Engineer: The binder covers a surface of helices, strands and loops on a DUF6980 domain-containing protein from Gammaproteobacteria.

Target: MYCCTEMKKQVQTSELPIIFIPKFREYGIQYLDGGSAIQLIEYCPWCGKPLPESLRHQWFDAIEKLGLEPDDYNIPSEYISEEWYSRVAVRDAELPPISF

Starting 93-residue minibinder: GKNYPYYFNKKDLIEAKKFLKKLESKEEILSFLKKFGINDKKKQEKILKNFNELIKKEPSAVEKLLIIIFGDKENELSKEKIEFKMYKFMKEQ

Structure prediction before any mutation:
């Protein structure tokens, strides 16, 4: 999943203000002004590989298309994590059960 | 494990700042507020008092302004809902 061992370590230990947000597939550096802003990064600062683009706006678009708001309890469970972008849609809950 | 608080995308705050800075008069600011259903005079006055100071500062100040504008009562609303609302509005502009 992570581009290198150091990125994995840093996002998991929170020793530096580097942040990965799974549901948005988003890498950023926390802005240290007393607020909650992050600056997105485009390359891993340790291995130099390009990072995938943030899906935050795609997430907002998807929630809007469902007629929901971000804190709605009706948000499908895959949108709480990376599941909504890491898997093919064939896995949605409306698939018929397998008959044996 | 640690719960991470909600984080604003800095670019979304910058875009909101650019839009809000185009509101040059009291009338333009009030027109914007009414478009979002903000008609309470006390709330409008609080926003007007803080608008010019906060719109010029770093991302945390713009964040505070957006919370003042879109916050329900005096309680902080979910930051995620605030960013969602601004994104939808900016997309339509």
């Amino acid at each position: 999943m992570y581009c290198c061992t150091e990125m994995k370590k840093q996002v998991q230990t929170s020793e530096l203000p580097i942040i990965f947000i799974p549901k948005f597939r988003e890498y950023g550096i926390q802005y240290l002004d007393g607020g909650s802003a992050i600056q997105l990064i485009e390359y891993c600062p340790w291995c130099g590989k390009p990072l995938p683009e943030s899906l935050r706006h795609q997430w907002f678009d998807a929630i809007e298309k469902l007629g929901l708001e971000p804190d709605d309890y009706n948000i499908p469970s895959e949108y709480i994590s990376e599941e909504w972008y890491s898997r093919v849609a064939v896995r949605d809950a409306e698939l018929p059960p397998i008959s044996f | 494990g640690k719960n991470y608080p909600y984080y604003f995308n800095k670019k979304d705050l910058i875009e909101a700042k650019k839009f809000l800075k185009k509101l040059e008069s009291k009338e333009e600011i009030l027109s914007f507020l009414k478009k979002f259903g903000i008609n309470d005079k006390k709330k409008q006055e609080k926003i007007l008092k803080n608008f010019n100071e906060l719109i010029k500062k770093e991302p945390s100040a713009v964040e505070k302004l957006l919370i003042i504008i879109f916050g329900d009562k005096e309680n902080e609303l979910s930051k995620e809902k605030i960013e969602f609302k601004m994104y939808k509005f900016m997309k339509e502009q």

How do they meet?

Analyst: The binder's N-terminal loop pairs backbone to backbone with target S36 and I38, its helix 4 meets the target's Y31–S36 loop, and its helix 5 lies against target R56, F60 and their neighbours. All structures and binding outcomes here are predictions, with no measurements behind them.

Engineer: Take K26→E with F84→D in the binder. K26 has no lasting contact, while F84, in helix 5, rests on target F60, I63, E64, E69 and P70. Is binding gained or reduced?

Analyst: Greatly reduced, by prediction. No reliable pose emerges. Aspartate probably suits this hydrophobic, acid-rimmed patch poorly, though K26→E may contribute.

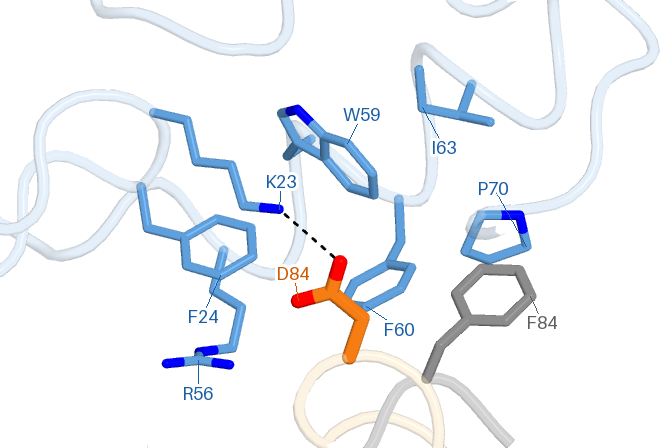
F84→D near target F60, I63 and P70, with the old side chain gray, the new one orange and target residues blue. The close-ups each come from a single predicted structure, whose polar contacts are dashed; the discussion ignores those that don't recur across predictions.

Engineer: Consider N9→A, P59→V, E80→D and K91→G. N9 touches target L40 and R56, and P59 touches Y31. E80 pairs with target K23 and contacts W59 and P70; K91 pairs with D61 and E64. Might this mutant bind more poorly?

Analyst: Yes, far poorer binding is expected. The binder finds no dependable placement. Shortening E80 and removing K91's charge plausibly undermine salt bridges at both ends of helix 5.

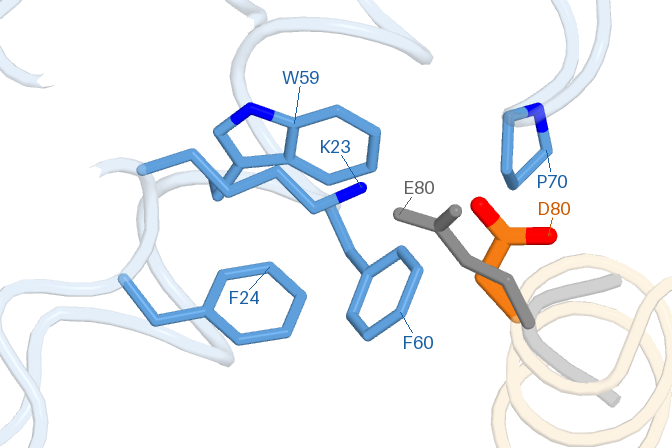
E80→D near target K23, W59 and P70.

Engineer: Y7 lies on target I19, I21, Q30 and I38, S60's backbone bonds to D33, E83 contacts F60 and forms a salt bridge with R56, and E58 has no stable partner. Do Y7→H, E58→G, S60→A and E83→Q strengthen or weaken the complex?

Analyst: They weaken the modelled complex. A60 keeps the backbone bond, and Q83 hydrogen-bonds to target R56. H7 retains only its backbone bond to R56, so the smaller, more polar ring may leave the isoleucine patch uncovered.

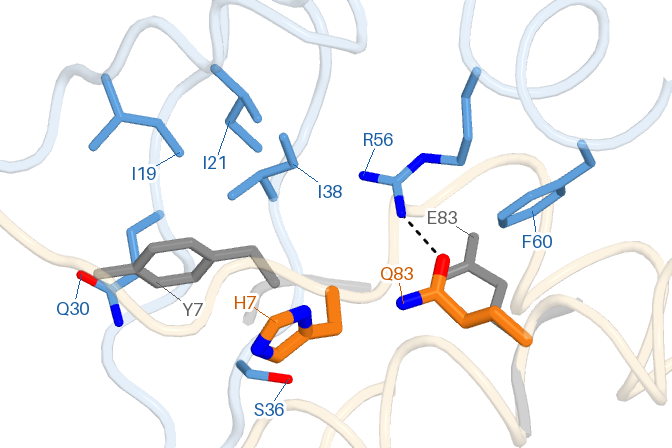
Y7→H and E83→Q near target I19, I21, I38, R56 and F60.

Engineer: Y87, one turn from F84, lies against target H57, F60 and D61, hydrogen-bonding to D61. If the working design acquires F84→Y and Y87→R, which way does binding move?

Analyst: Downward, the predictions suggest. Y84 misses target I63 and E64, while R87 loses D61 and brings positive charge near target R56. Poorer fit and repulsion could both matter.

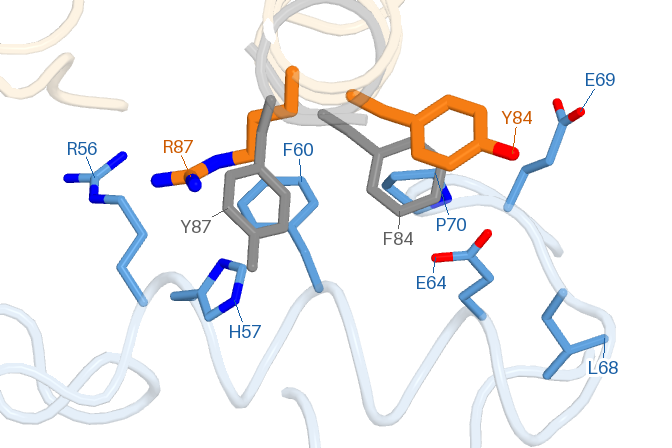
F84→Y and Y87→R near target R56, H57, F60 and P70.

Engineer: Y4 has no regular partner, Y6 touches target F24 and bonds to R56, P59 meets Y31, and K91 pairs with D61 and E64. Is binding gained or reduced with Y4→F, Y6→L, P59→K and K91→I?

Analyst: Sharply reduced in the model. F4 reaches target P22, but L6, K59 and I91 lose their predecessors' contacts. One new nonpolar contact apparently cannot replace an aromatic contact, a hydrogen bond and the salt bridges.

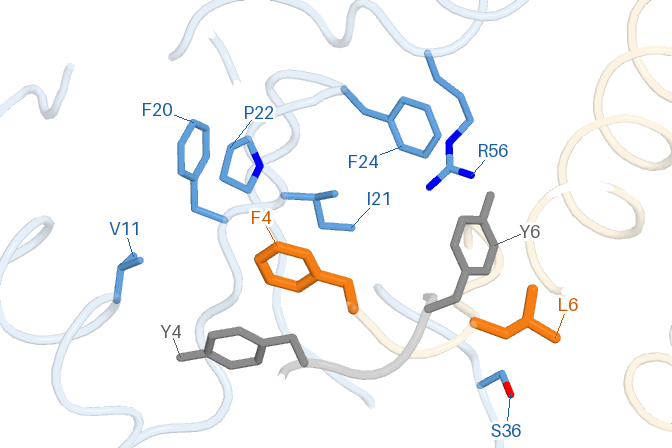
Y6→L and Y4→F near target P22, F24 and R56.

Engineer: N9 sits against target L40 and R56, L13 grazes A37, E58 is unengaged, and S60 bonds to D33. Might N9→Q, L13→F, E58→I and S60→G bind more poorly?

Analyst: Yes, much more poorly, by prediction. Q9 adds hydrogen bonds to target E26 and S54, and F13 settles on A37, but G60 loses the D33 bond. Flexible glycine may loosen the start of helix 4, though no single cause is isolated.

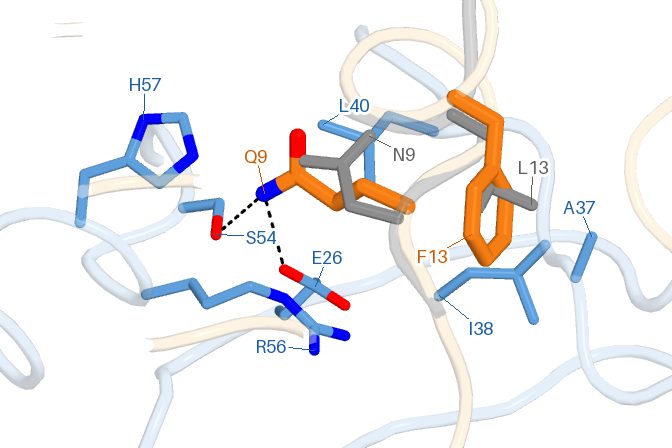
N9→Q and L13→F near target E26, A37, L40 and S54.

Engineer: K79 hydrogen-bonds to target S36, Y6 meets F24 and R56, P59 meets Y31, and F84 covers the F60 patch. Do Y6→W, P59→L, K79→L and F84→Y strengthen or weaken the complex?

Analyst: They greatly weaken the predicted complex. W6, L59 and L79 lose the former contacts, and Y84 keeps only target F60 and P70. Larger aromatics seem to fit less well at 6 and 84, and leucine's side chain cannot hydrogen-bond.

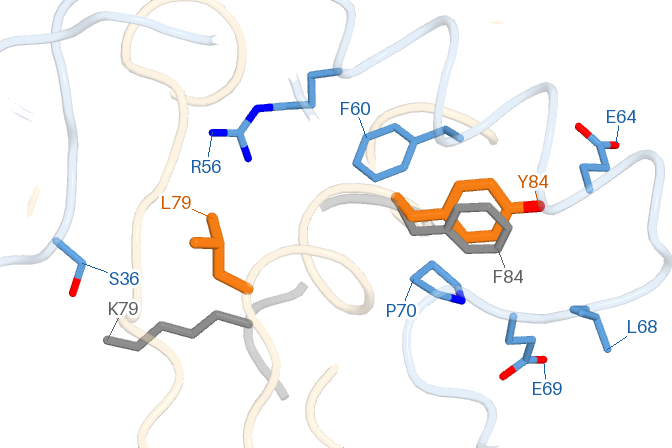
F84→Y and K79→L near target S36, F60 and P70.

Engineer: K10, in helix 1, touches target Y31, bonds to Q39 and pairs its backbone with I38. E83 contacts target R56 and F60. With K10→A and E83→H, where would binding move?

Analyst: Upward, most likely, and this becomes the working design. A10 keeps target Y31 and the backbone pairing, while H83 lies against R56 and F60, hydrogen-bonding to R56. Binder S78 gains a bond to target D71, though K81 loses its salt bridges. Histidine's ring may suit its flat neighbours, and alanine favors helices, but neither can be credited alone.

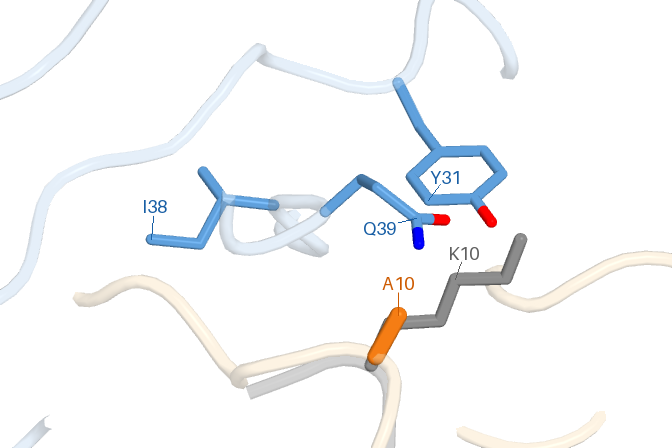
K10→A near target Y31, I38 and Q39.

Engineer: P59 now touches target Y31 and A37, while K73, in a loop, holds nothing. Is binding gained or reduced with P59→L and K73→P?

Analyst: Heavily reduced, in the computed result. Neither new residue holds the target, and binder E80 loses its salt bridge to target K23. Proline may distort the loop preceding helix 5.

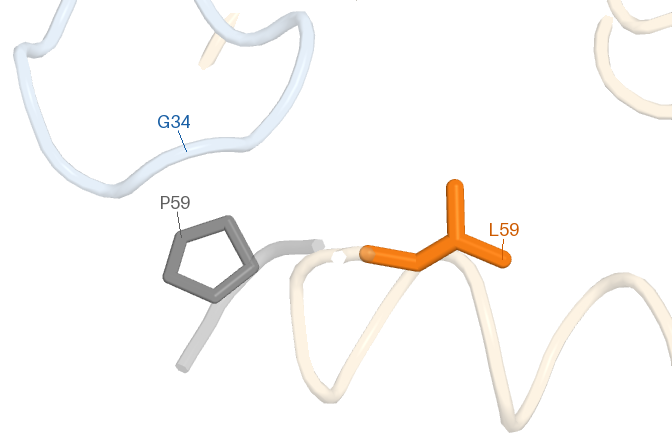
P59→L near target G34, with the old binder overlaid on the new pose.

Engineer: F8's backbone pairs with target S36 and I38, N9 contacts L40 and R56, L13 brushes A37, and E63 bonds to S36. Might F8→T, N9→M, L13→I and E63→A bind more poorly?

Analyst: Yes, far weaker binding is expected. T8 touches target I38 without the backbone pairing, and the other three make no lasting contact. Binder Y6 also lets go, suggesting the N-terminal loop comes unseated.

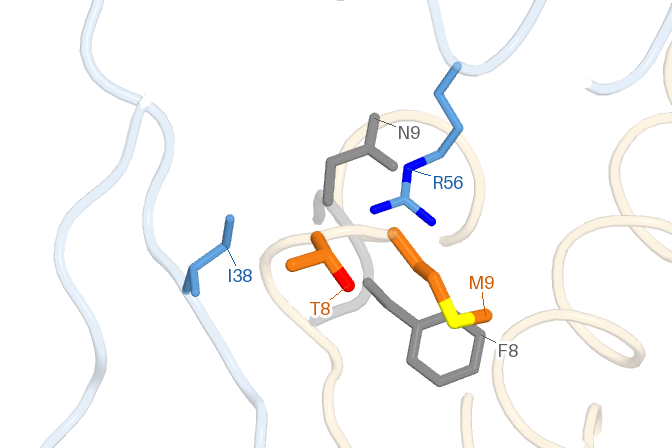
F8→T and N9→M near target I38 and R56, with the old binder overlaid on the new pose.

Engineer: Y4 and I55 have no stable partners, P59 meets target Y31 and A37, and K81 touches P70. Do Y4→E, I55→V, P59→L and K81→G strengthen or weaken the complex?

Analyst: They strengthen it in the model, and all four join the working design. L59 rests on target Y31, G81 skims P70 and D71, and E4 and V55 remain unengaged. Binder L13 gains contact with target A37, and binder E80 no longer crowds the like-charged D71, which may help. Leucine can evidently be accommodated at 59, making K73→P the likelier problem earlier.

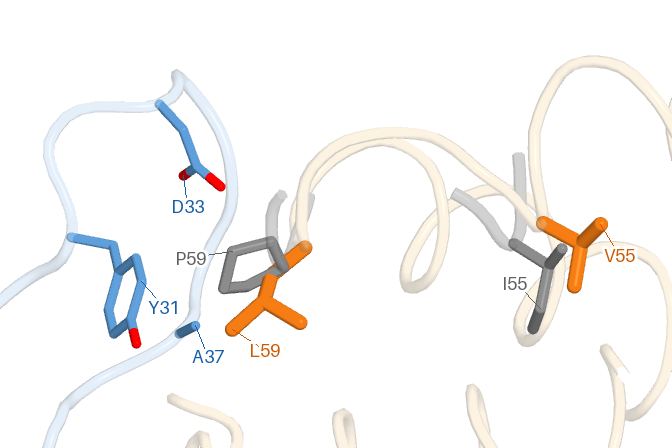
P59→L and I55→V, with target Y31, D33 and A37.

Engineer: Y7 covers the target's isoleucines and bonds to Q30, K79 bonds to S36, E80 pairs with K23, and Y87 meets H57, F60 and D61. With Y7→R, K79→L, E80→A and Y87→S, where would binding go?

Analyst: Steeply downward, most likely. No credible pose remains, perhaps because the loop and helix 5 each lose an aromatic anchor while polar links disappear too.

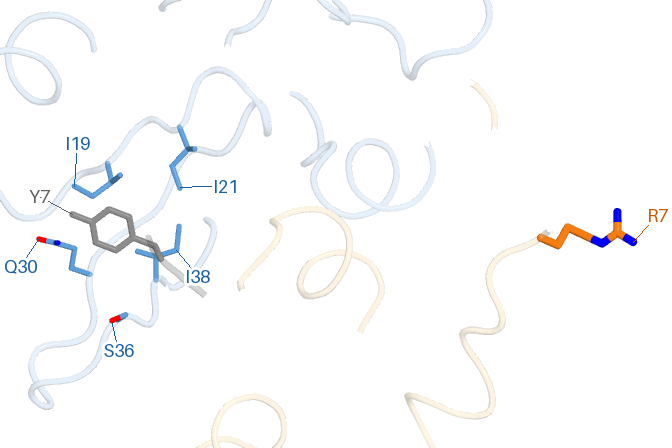
Y7→R near target I19, I21 and I38, with the mutant overlaid on the earlier pose.

Engineer: S60 now makes hydrogen bonds with target D33, and L77 only brushes E69 and D71. Is binding gained or reduced with S60→A and L77→I?

Analyst: Markedly reduced, by prediction. The pose shifts and I77 loses touch. A60 keeps its backbone bond to target D33 but has no hydroxyl to offer. That may matter, though the contacts hardly explain so large a drop.

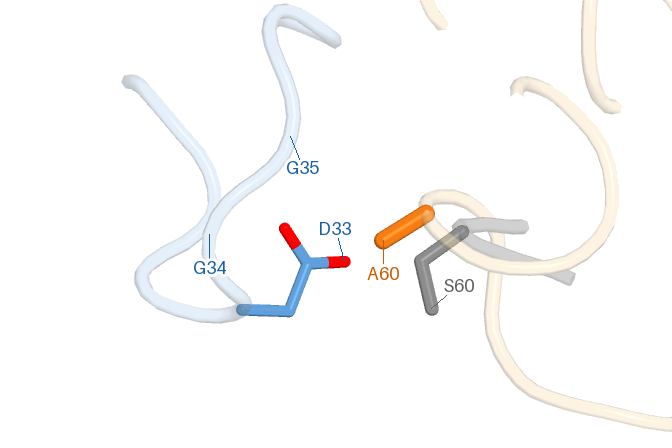
S60→A near target D33, G34 and G35.

Engineer: Y6 meets target F24 and R56, F8 pairs with S36 and I38, E63 bonds to S36, and K88 touches E64. Might Y6→F, F8→N, E63→L and K88→R bind more poorly?

Analyst: Yes, much poorer binding is expected. The complex has no trustworthy arrangement. F6 and L63 lack polar side-chain groups, and N8 might destabilize the loop.

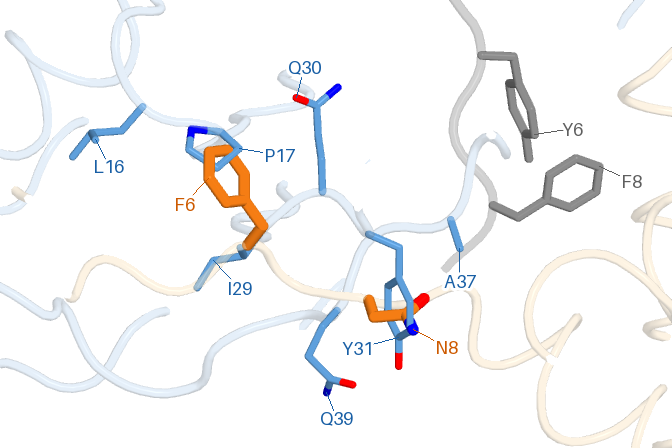
Y6→F and F8→N, with target I29, Y31 and A37 and the mutant overlaid on the earlier pose.

Engineer: Y7 covers target I19, I21 and I38, A10 touches Y31, H83 lies on R56 and F60, and Y87 bonds to D61. Do Y7→D, A10→M, H83→F and Y87→R strengthen or weaken the complex?

Analyst: They severely weaken the predicted complex. No convincing pose survives. Charge against the isoleucines is a plausible cause, as is arginine near target R56.

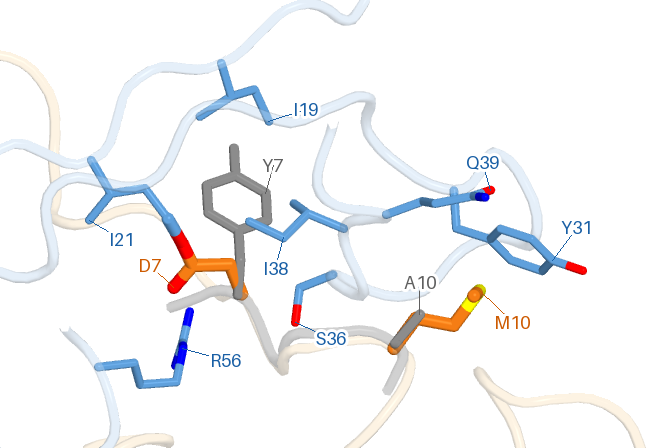
Y7→D and A10→M near target I19, I21, Y31 and I38.

Engineer: E58 now touches target D33, and L77 grazes E69 and D71. With E58→D and L77→Y, where would binding move?

Analyst: Far downward, most likely. D58 puts negative charge close to target D33, Y77 merely skims D71, and binder K91 loses its salt bridge to target E64. The shorter acid may be less able to avoid repulsion, although both mutants at 77 fare badly.

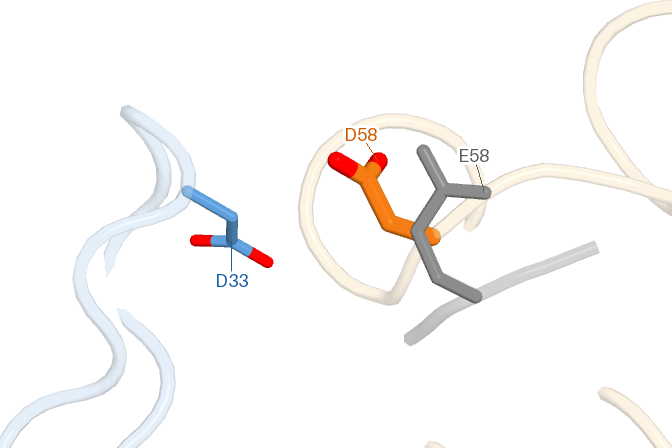
E58→D near target D33.

Engineer: Y6 and N9 bond to target R56, F8 pairs with S36 and I38, and E80 holds K23 and P70. Is binding gained or reduced with Y6→V, F8→Y, N9→L and E80→I?

Analyst: Greatly reduced, the model suggests. It yields no reliable pose, possibly because nonpolar replacements strip the target's R56 and K23 of polar partners.

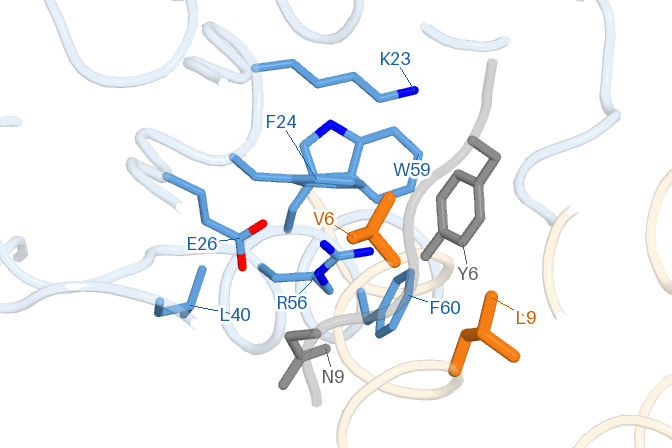
Y6→V and N9→L near target F24, L40 and R56, with the mutant overlaid on the earlier pose.

Engineer: Which design comes out best?

Analyst: The one carrying Y4→E, K10→A, I55→V, P59→L, K81→G and E83→H, with a confidently modelled interface and better predicted binding than the start.

Final sequence: GKNEPYYFNAKDLIEAKKFLKKLESKEEILSFLKKFGINDKKKQEKILKNFNELVKKELSAVEKLLIIIFGDKENELSKEGIHFKMYKFMKEQ

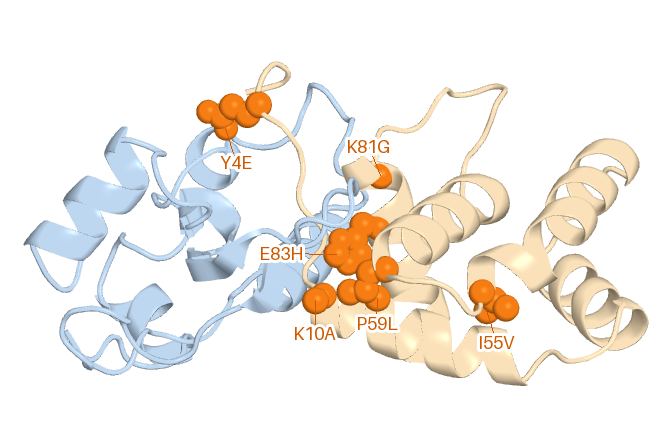
The final complex, with the target pale blue, the binder pale orange and changed side chains as orange spheres.

Engineer: What does this target want from a binder?

Analyst: The predictions favor aromatic anchors edged by polar contacts, though grouped substitutions leave individual roles uncertain. In the binder's N-terminal loop, they favor Y7 on the target's isoleucines, Y6 on F24, and Y6 and N9 bonding to R56. F8 and a small A10 supply the backbone pairing with target I38. Helix 4 suits a nonpolar residue at 59 against target Y31, serine at 60 for D33, and glutamate at 63 for S36.

In helix 5, they favor H83, F84 and Y87 around target F60, flanked by E80 pairing with target K23 and K91 with D61 and E64. They disfavor charge at binder positions 7 and 84, arginine at 87, aspartate at 58, loss of those polar partners, and changes at 73 or 77, despite how little those loop residues touch the target.